Side-chain swaps in a nanobody against a bacterial HPt domain

The starting design was a nanobody (VHH) modelled against a mostly helical face of a bacterial HPt domain-containing protein. All structures were computer-generated, and binding effects were predicted from them, not measured.

Target sequence: MSELLKQKLKENGADVEGTLHRFMNNDALFLKFILKFKDDQNYAILKKHLDEKNYEEAFKAAHTLKGVSANLGLNPIFDRASAVTELLRGKDASEVDAAKVEEEKNALEAAYKLFIQIIEENA

Starting design: QLQLVESGGGLVQAGGSLRLSCTASGSKLMIGWFRQGPGKEREFVAVILVSWDAEYYVDSVKGRFTISRDNAKNTLYLQMNSLKSEDTAVYYCAARNLSNLDYWYWGKGTRVTVSS

Here is the predicted structure of the unmutated complex.
């Protein structure tokens, strides 16, 4: 059960082995937090604020999602959340490249939904 | 820069209690307590994933140890109750942040000795 979940995560770009190493090979710790990722609210908060063009709050949510995904080795989510973070950092709404933000929002959505599906199907 | 300073270690009788403190400055993704007993590898005791305030305890301490934070004081606590001789170890505060995803920042440790 847990080995299949770890394999599916690795196949889809997660750094499972590096993350386990950093957790001193504690499988139970890793699996507990991976399973709790289903309950993370930061993607939903980010999507809402991006759709409303509320970029200050979107930046905060993207930055938090970046940190969570970094902890768990979810590199495809980390990469997309990082891109969104940098598109928004220190900018007012007139400075934001809205087309680029939309592009990265869609890429983030794809990565996020993929990993949620992997976790839900192999829990 | 993470700076971690532990305190609160000491000698305690089996069945007793002790509270460890760690002052931890800087941004943190995860923070927690580890221990290293005589002749053993360093192991997790309890950790918090900061974004979720989600806790993990190693099975041997569940129900006896409680991790908590006081964010206003930048302080992490470990309340240790019903102590056993096998809890004898050097206890370390440790944290991770985005500055180096491959690295735990460690305090210097505080010794806990549980006597029979």
């Amino acid at each position: 059960m847990s080995e299949l979940l770890k394999q599916k995560l690795k196949e889809n770009g997660a750094d499972v082995e590096g993350t386990l190493h950093r957790f001193m090979n504690n499988d139970a710790l890793f699996l507990k937090f991976i399973l709790k990722f289903k309950d993370d609210q930061n993607y939903a908060i980010l999507k809402k604020h991006l759709d409303e063009k509320n970029y200050e709050e979107a930046f905060k949510a993207a930055h938090t999602l970046k940190g969570v995904s970094a902890n768990l080795g979810l590199n495809p989510i980390f990469d997309r959340a990082s891109a969104v973070t940098e598109l928004l950092r220190g900018k007012d709404a007139s400075e934001v490249d809205a087309a680029k933000v939309e592009e990265e929002k869609n890429a983030l959505e794809a990565a996020y939904k993929l990993f949620i599906q992997i976790i839900e199907e192999n829990a | 820069q993470l700076q971690l300073v532990e305190s609160g270690g000491g000698l305690v009788q089996a069945g007793g209690s002790l509270r460890l403190s760690c002052t931890a400055s800087g941004s943190k993704l995860m923070i927690g307590w580890f221990r290293q007993g005589p002749g053993k590898e360093r192991e997790f005791v309890a950790v918090i994933l900061v974004s979720w305030d989600a806790e993990y305890y190693v099975d041997s301490v569940k129900g006896r140890f409680t991790i908590s934070r006081d964010n206003a004081k930048n302080t992490l606590y470990l309340q240790m109750n019903s102590l056993k001789s096998e809890d004898t170890a050097v206890y370390y505060c440790a944290a991770r942040n985005l500055s180096n995803l491959d690295y735990w920042y460690w305090g210097k440790g505080t010794r806990v000795t549980v006597s029979s």

Numbering runs sequentially along each chain, without antibody conventions. Binder W52 lay among target F33, K36, F37, D40 and V68, while binder Y56 covered target N26, A28, L29, K32 and F33. Binder F34, F44 and W106 gathered around target M24. Target R22 formed a salt bridge with binder D102 but also sat near the positively charged binder R96.

1. S51R/E55G/W104Y was flagged for a possible large affinity loss against the start. No reliable pose emerged, leaving the cause unclear. Binder E55 had made a backbone hydrogen bond to target K32, and binder W104 had bonded to the backbone of target R22.

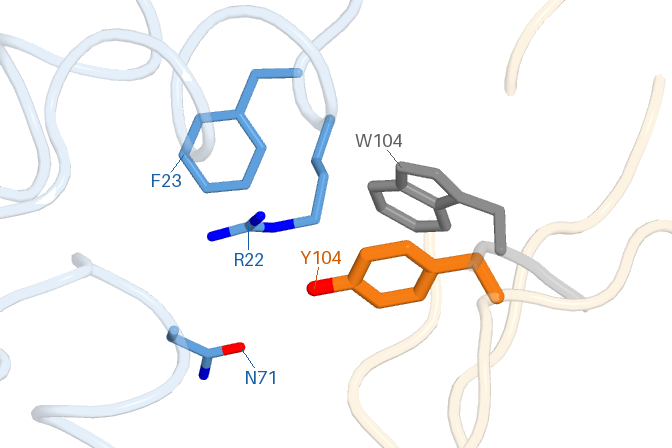
W104Y near target R22, F23 and N71, laid onto the earlier pose, with the old side chain gray, the new orange and target residues blue. Here and below, any dashes link polar atoms that lie close in one sampled model; some don't hold up in repeat predictions, and the text doesn't count them.

2. For Y56L/R96L, the predicted binding outlook was strongly negative. Binder L56 kept target K32 and F33 but, lacking a hydroxyl, lost the hydrogen bond to target N26. Binder L96 removed a like charge beside target R22, yet any relief was apparently outweighed.

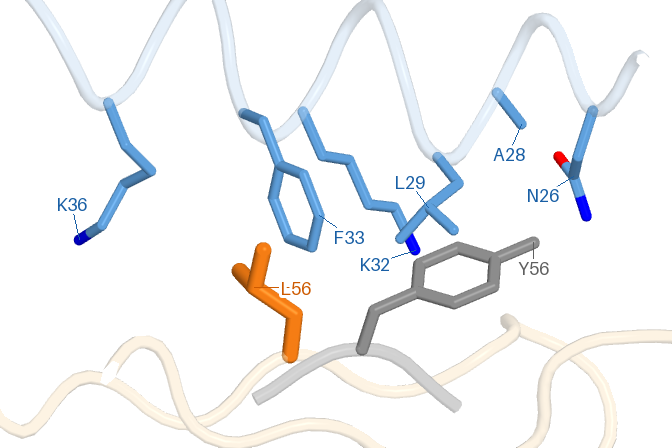
Y56L beside target N26, L29, K32 and F33.

3. L29Y/D102Q was evaluated for binding, and the prediction was very unfavorable. Binder L29 had rested against target G67 and N71, and neutral glutamine could not reproduce the salt bridge to target R22. Without a dependable pose, neither swap could be blamed.

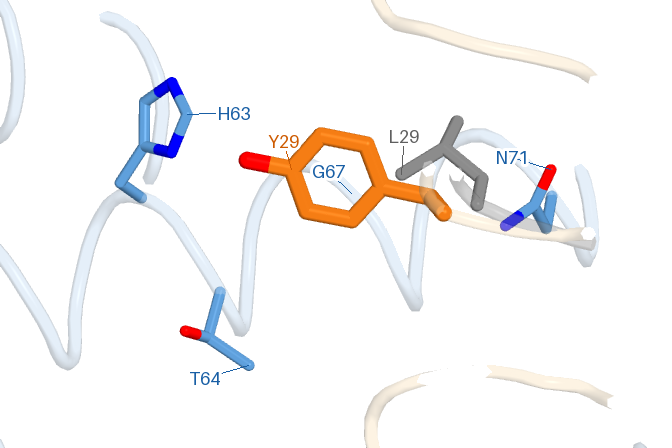
L29Y beside target H63, T64, G67 and N71.

4. L29Q/W52N raised a flag for a possible steep drop in affinity. The variant could not be placed confidently. Both swaps put polar amides where hydrophobic side chains had met the target, plausibly weakening the packing.

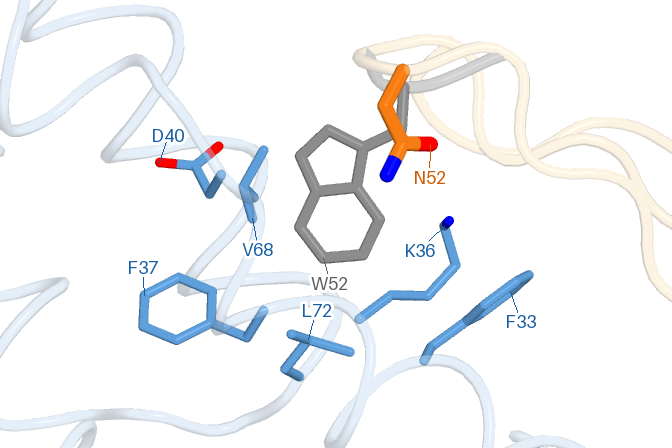
W52N, laid onto the earlier pose, near target F33, F37, D40 and V68.

5. The computed outlook for L49Y/L101V was negative. Binder Y49 added hydrogen bonds to target N71 and the V68 backbone. However, binder V101 lost its backbone bond to target R22 and its contact with target A70, which may have cost more.

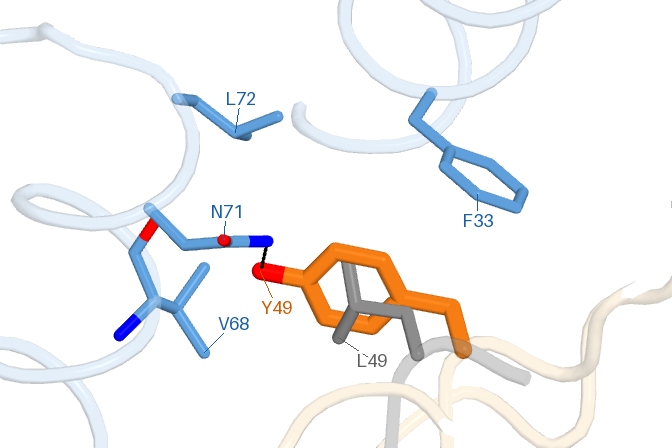
L49Y among target F33, V68, N71 and L72.

6. M30V/Y56L was predicted to be unfavorable for binding. Binder V30 no longer reached target F23 or N71, and binder L56 again gave up target N26, A28 and L29. A new salt bridge between binder D59 and target K32 apparently did not compensate.

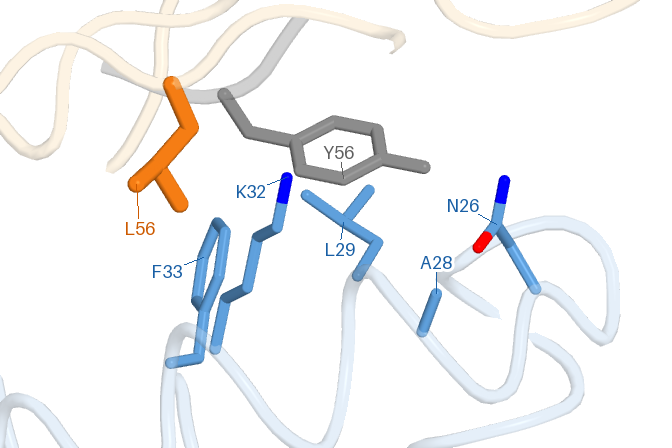
Y56L near target N26, A28, L29, K32 and F33.

7. A54F/Y56G was flagged for a possible affinity gain and became the current lead. Binder A54 had touched only target K36, whereas phenylalanine also reached target K32 and F33. Glycine surrendered most of the tyrosine's contacts, so the new ring may have taken over part of the old ring's role.

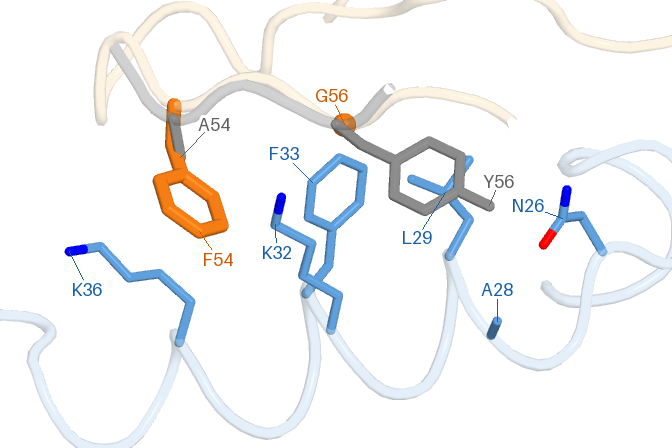
A54F and Y56G beside target N26, L29, K32, F33 and K36.

8. For L29V/R96T, the modelled outlook was negative. Binder V29 kept a backbone bond to target N71 but lost target G67. Binder T96 removed the like charge near target R22 while scarcely touching anything, and binder L101 slipped off target F78. Reduced packing was a plausible cause.

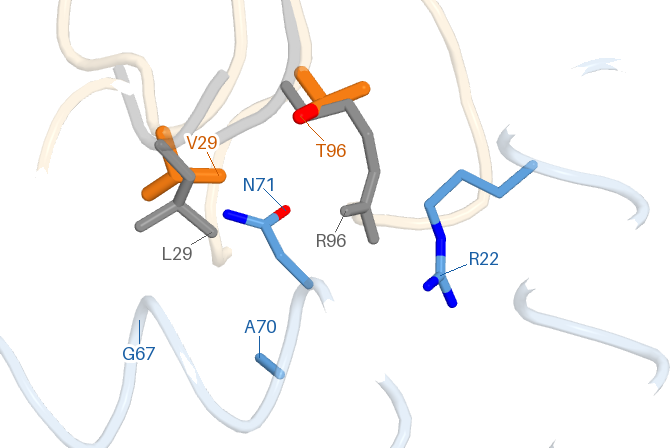
L29V and R96T near target R22, G67, A70 and N71.

9. The computed call on S51V/L101V/D102N was unfavorable. Binder V51 settled against target T64 and V68, and binder N102 hydrogen-bonded to target R22. The shorter binder V101 lost target F78 and the backbone bond to R22, perhaps outweighing those additions.

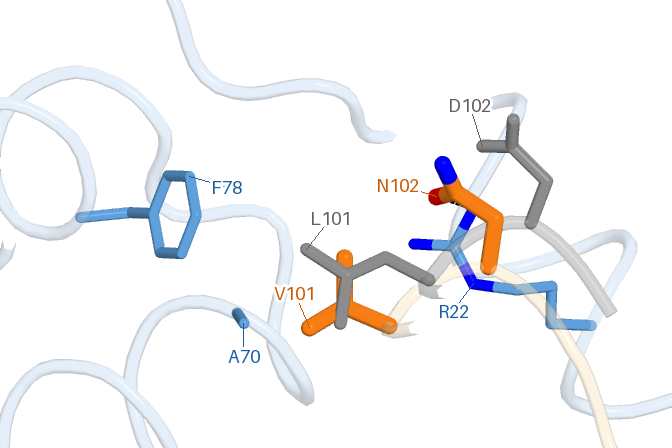
L101V and D102N beside target R22, A70 and F78.

10. S51V/G56Y drew a flag for a possible affinity loss. Binder V51 again met target T64 and V68. The restored tyrosine touched target A28, L29 and K32 without regaining its bond to N26. Binder L29 and E55 lost backbone hydrogen bonds, suggesting a strained fit.

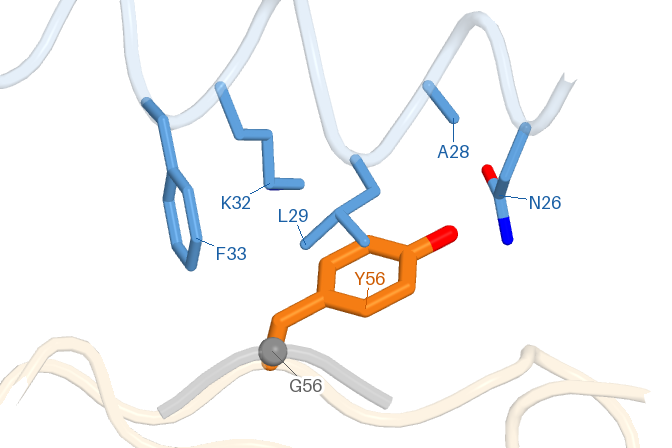
G56Y near target N26, A28, L29 and K32.

11. L49Y/L101V, now tried on the current lead, had a strongly negative predicted outlook. Binder Y49 added contact with target V68 but made no hydrogen bonds this time, while binder V101 let go of target R22 and F78. The trade appeared poorer than before.

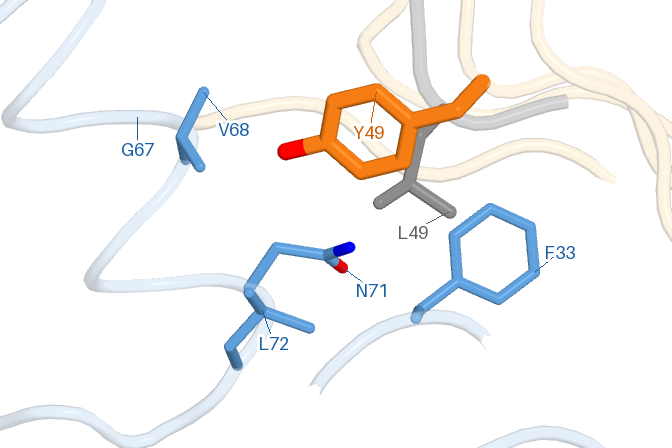
L49Y beside target F33, G67, V68 and N71.

12. V50I/W52L was predicted to be very unfavorable. Binder position 50 made no steady target contact with either side chain. Binder L52 lost target F37, V68 and the hydrogen bond to D40, suggesting that leucine could not replace the broad indole ring.

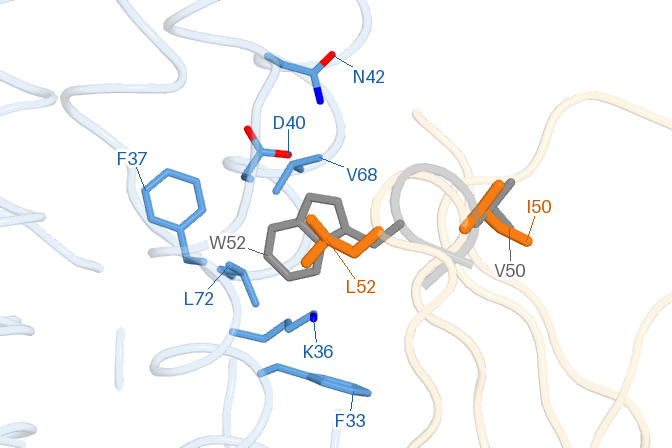
V50I and W52L with target F33, K36, F37, D40 and V68.

13. L49Y/S51V was flagged for a possible affinity gain and joined A54F/Y56G in the current lead. Binder Y49 touched target F33 and N71, binder V51 met target V68, and binder W52 gained target F33 and L72. This fuller hydrophobic cluster probably helped, although each swap had appeared in losing variants with other partners.

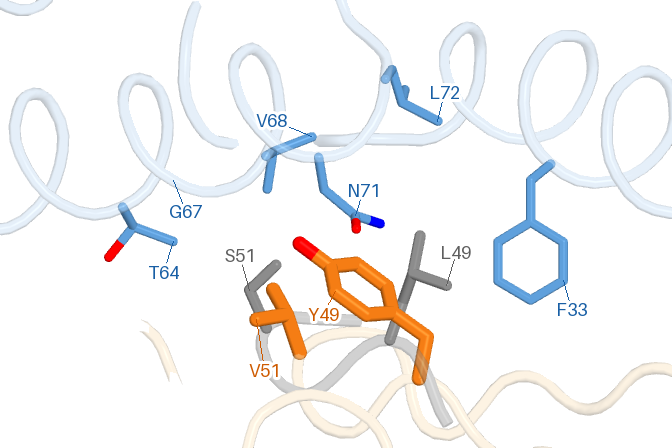
L49Y and S51V among target F33, V68, N71 and L72.

14. The computed outlook for I31M/W52F was sharply negative. No trustworthy pose was found. Binder I31 had made no steady target contact, so suspicion fell on shrinking the well-packed binder W52, though an effect within the nanobody remained possible.

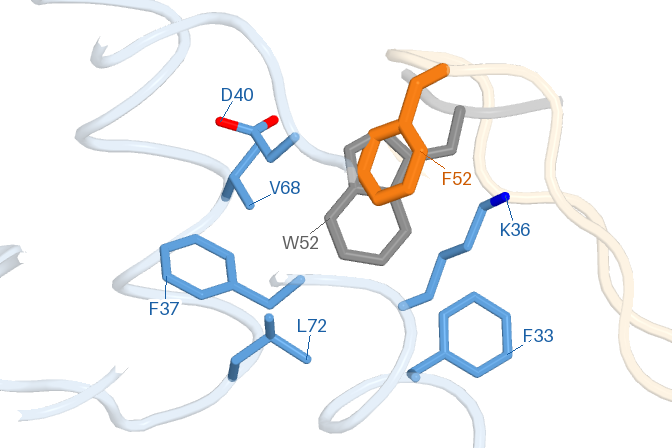
W52F near target F33, F37, D40 and L72.

15. W52F/R96L received a very unfavorable prediction, again without a reliable pose. Phenylalanine lacked the indole NH for bonding to target D40. Binder R96, despite its charge, had by now been hydrogen-bonded to the backbone of target R22, so either swap could have hurt.

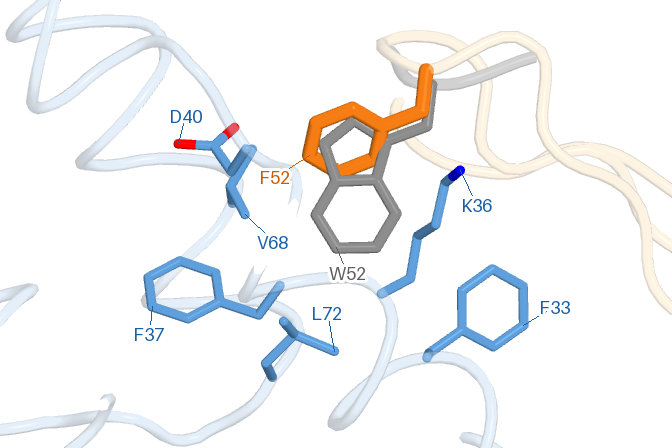
W52F beside target K36, F37, D40 and V68.

16. W52F/L101V was flagged for a possible large affinity loss. Its placement was too uncertain for contacts to explain the result. Both swaps shortened interface side chains, including binder L101, which had leaned on target R22 and A70.

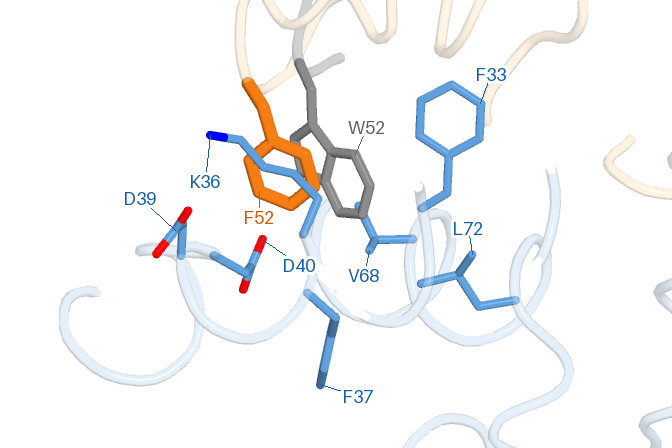
W52F with target F33, F37, D39 and D40.

17. For M30N/G56Y/D102N, the predicted outlook was positive, and it became the current lead. The pose shifted. Binder N30 traded packing against target F23 and F33 for a hydrogen bond to target N71. Binder Y56 bonded to target N26 and touched target M24 and L29, while binder N102 replaced the salt bridge to target R22 with a hydrogen bond. These polar pairings may have suited the new pose, but no swap could be credited alone.

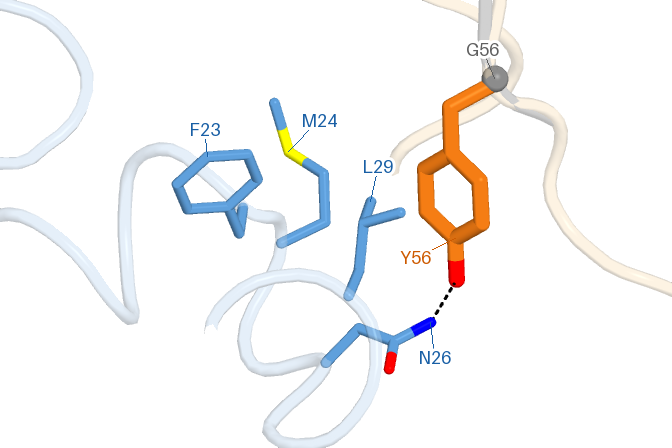
G56Y near target F23, M24, N26 and L29, with the old binder laid onto the new pose.

18. The computed call on Y49H/L98Q/L101V was very unfavorable. The pose moved again. Binder H49 traded target R22 and F23 for F33 and N71, binder Q98 lost target K66 and F78, and binder V101 lost its backbone bond to target R22. Binder F44 and V47 also left target M24, suggesting widespread disruption.

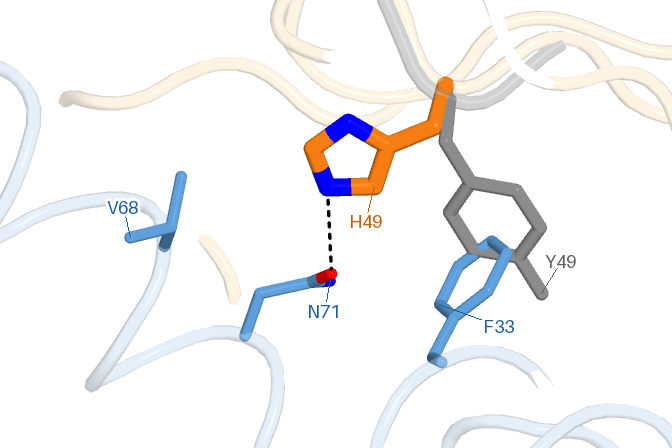
Y49H near target F33, V68 and N71, with the old binder laid onto the new pose.

Variant 17 was the best overall, predicted to bind far better than the start, with a confidently modelled interface. It carried M30N/L49Y/S51V/A54F/D102N, binder position 56 having returned to tyrosine.

Final design: QLQLVESGGGLVQAGGSLRLSCTASGSKLNIGWFRQGPGKEREFVAVIYVVWDFEYYVDSVKGRFTISRDNAKNTLYLQMNSLKSEDTAVYYCAARNLSNLNYWYWGKGTRVTVSS

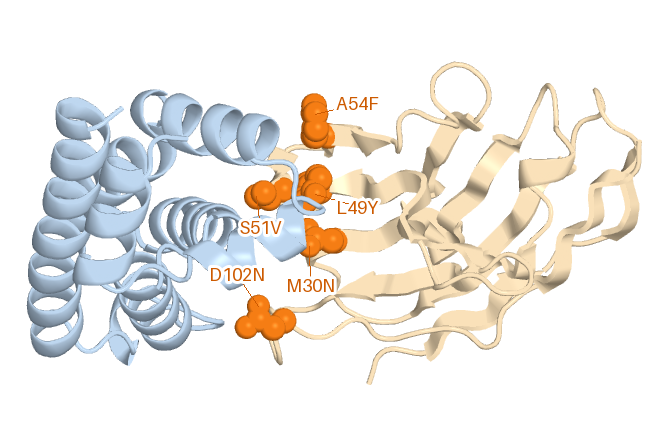
The final complex, with the target pale blue, the binder pale orange and side chains that differ from the start as orange spheres.

The predictions favor a hydrophobic center: binder W52 against target F23, F33, V68 and L72, supported by aromatic Y49 and F54 and compact V51. Binder F34, F44, V47 and W104 supply nonpolar cover for target M24, while binder leucines 29, 98 and 101 cover the region of target K66, G67, A70 and F78. Around these, the favored combination has neutral hydrogen-bonding side chains: binder N30 for target N71, Y56 for target N26 and N102 for target R22.

The predictions argue against shrinking binder W52, putting valine at 101 or leucine at 56, and replacing binder L29 or R96. Every variant with such a swap lost ground, although none tested it alone. Binder positions 49, 51, 56 and 102 depended on the accompanying swaps and are best judged in combination.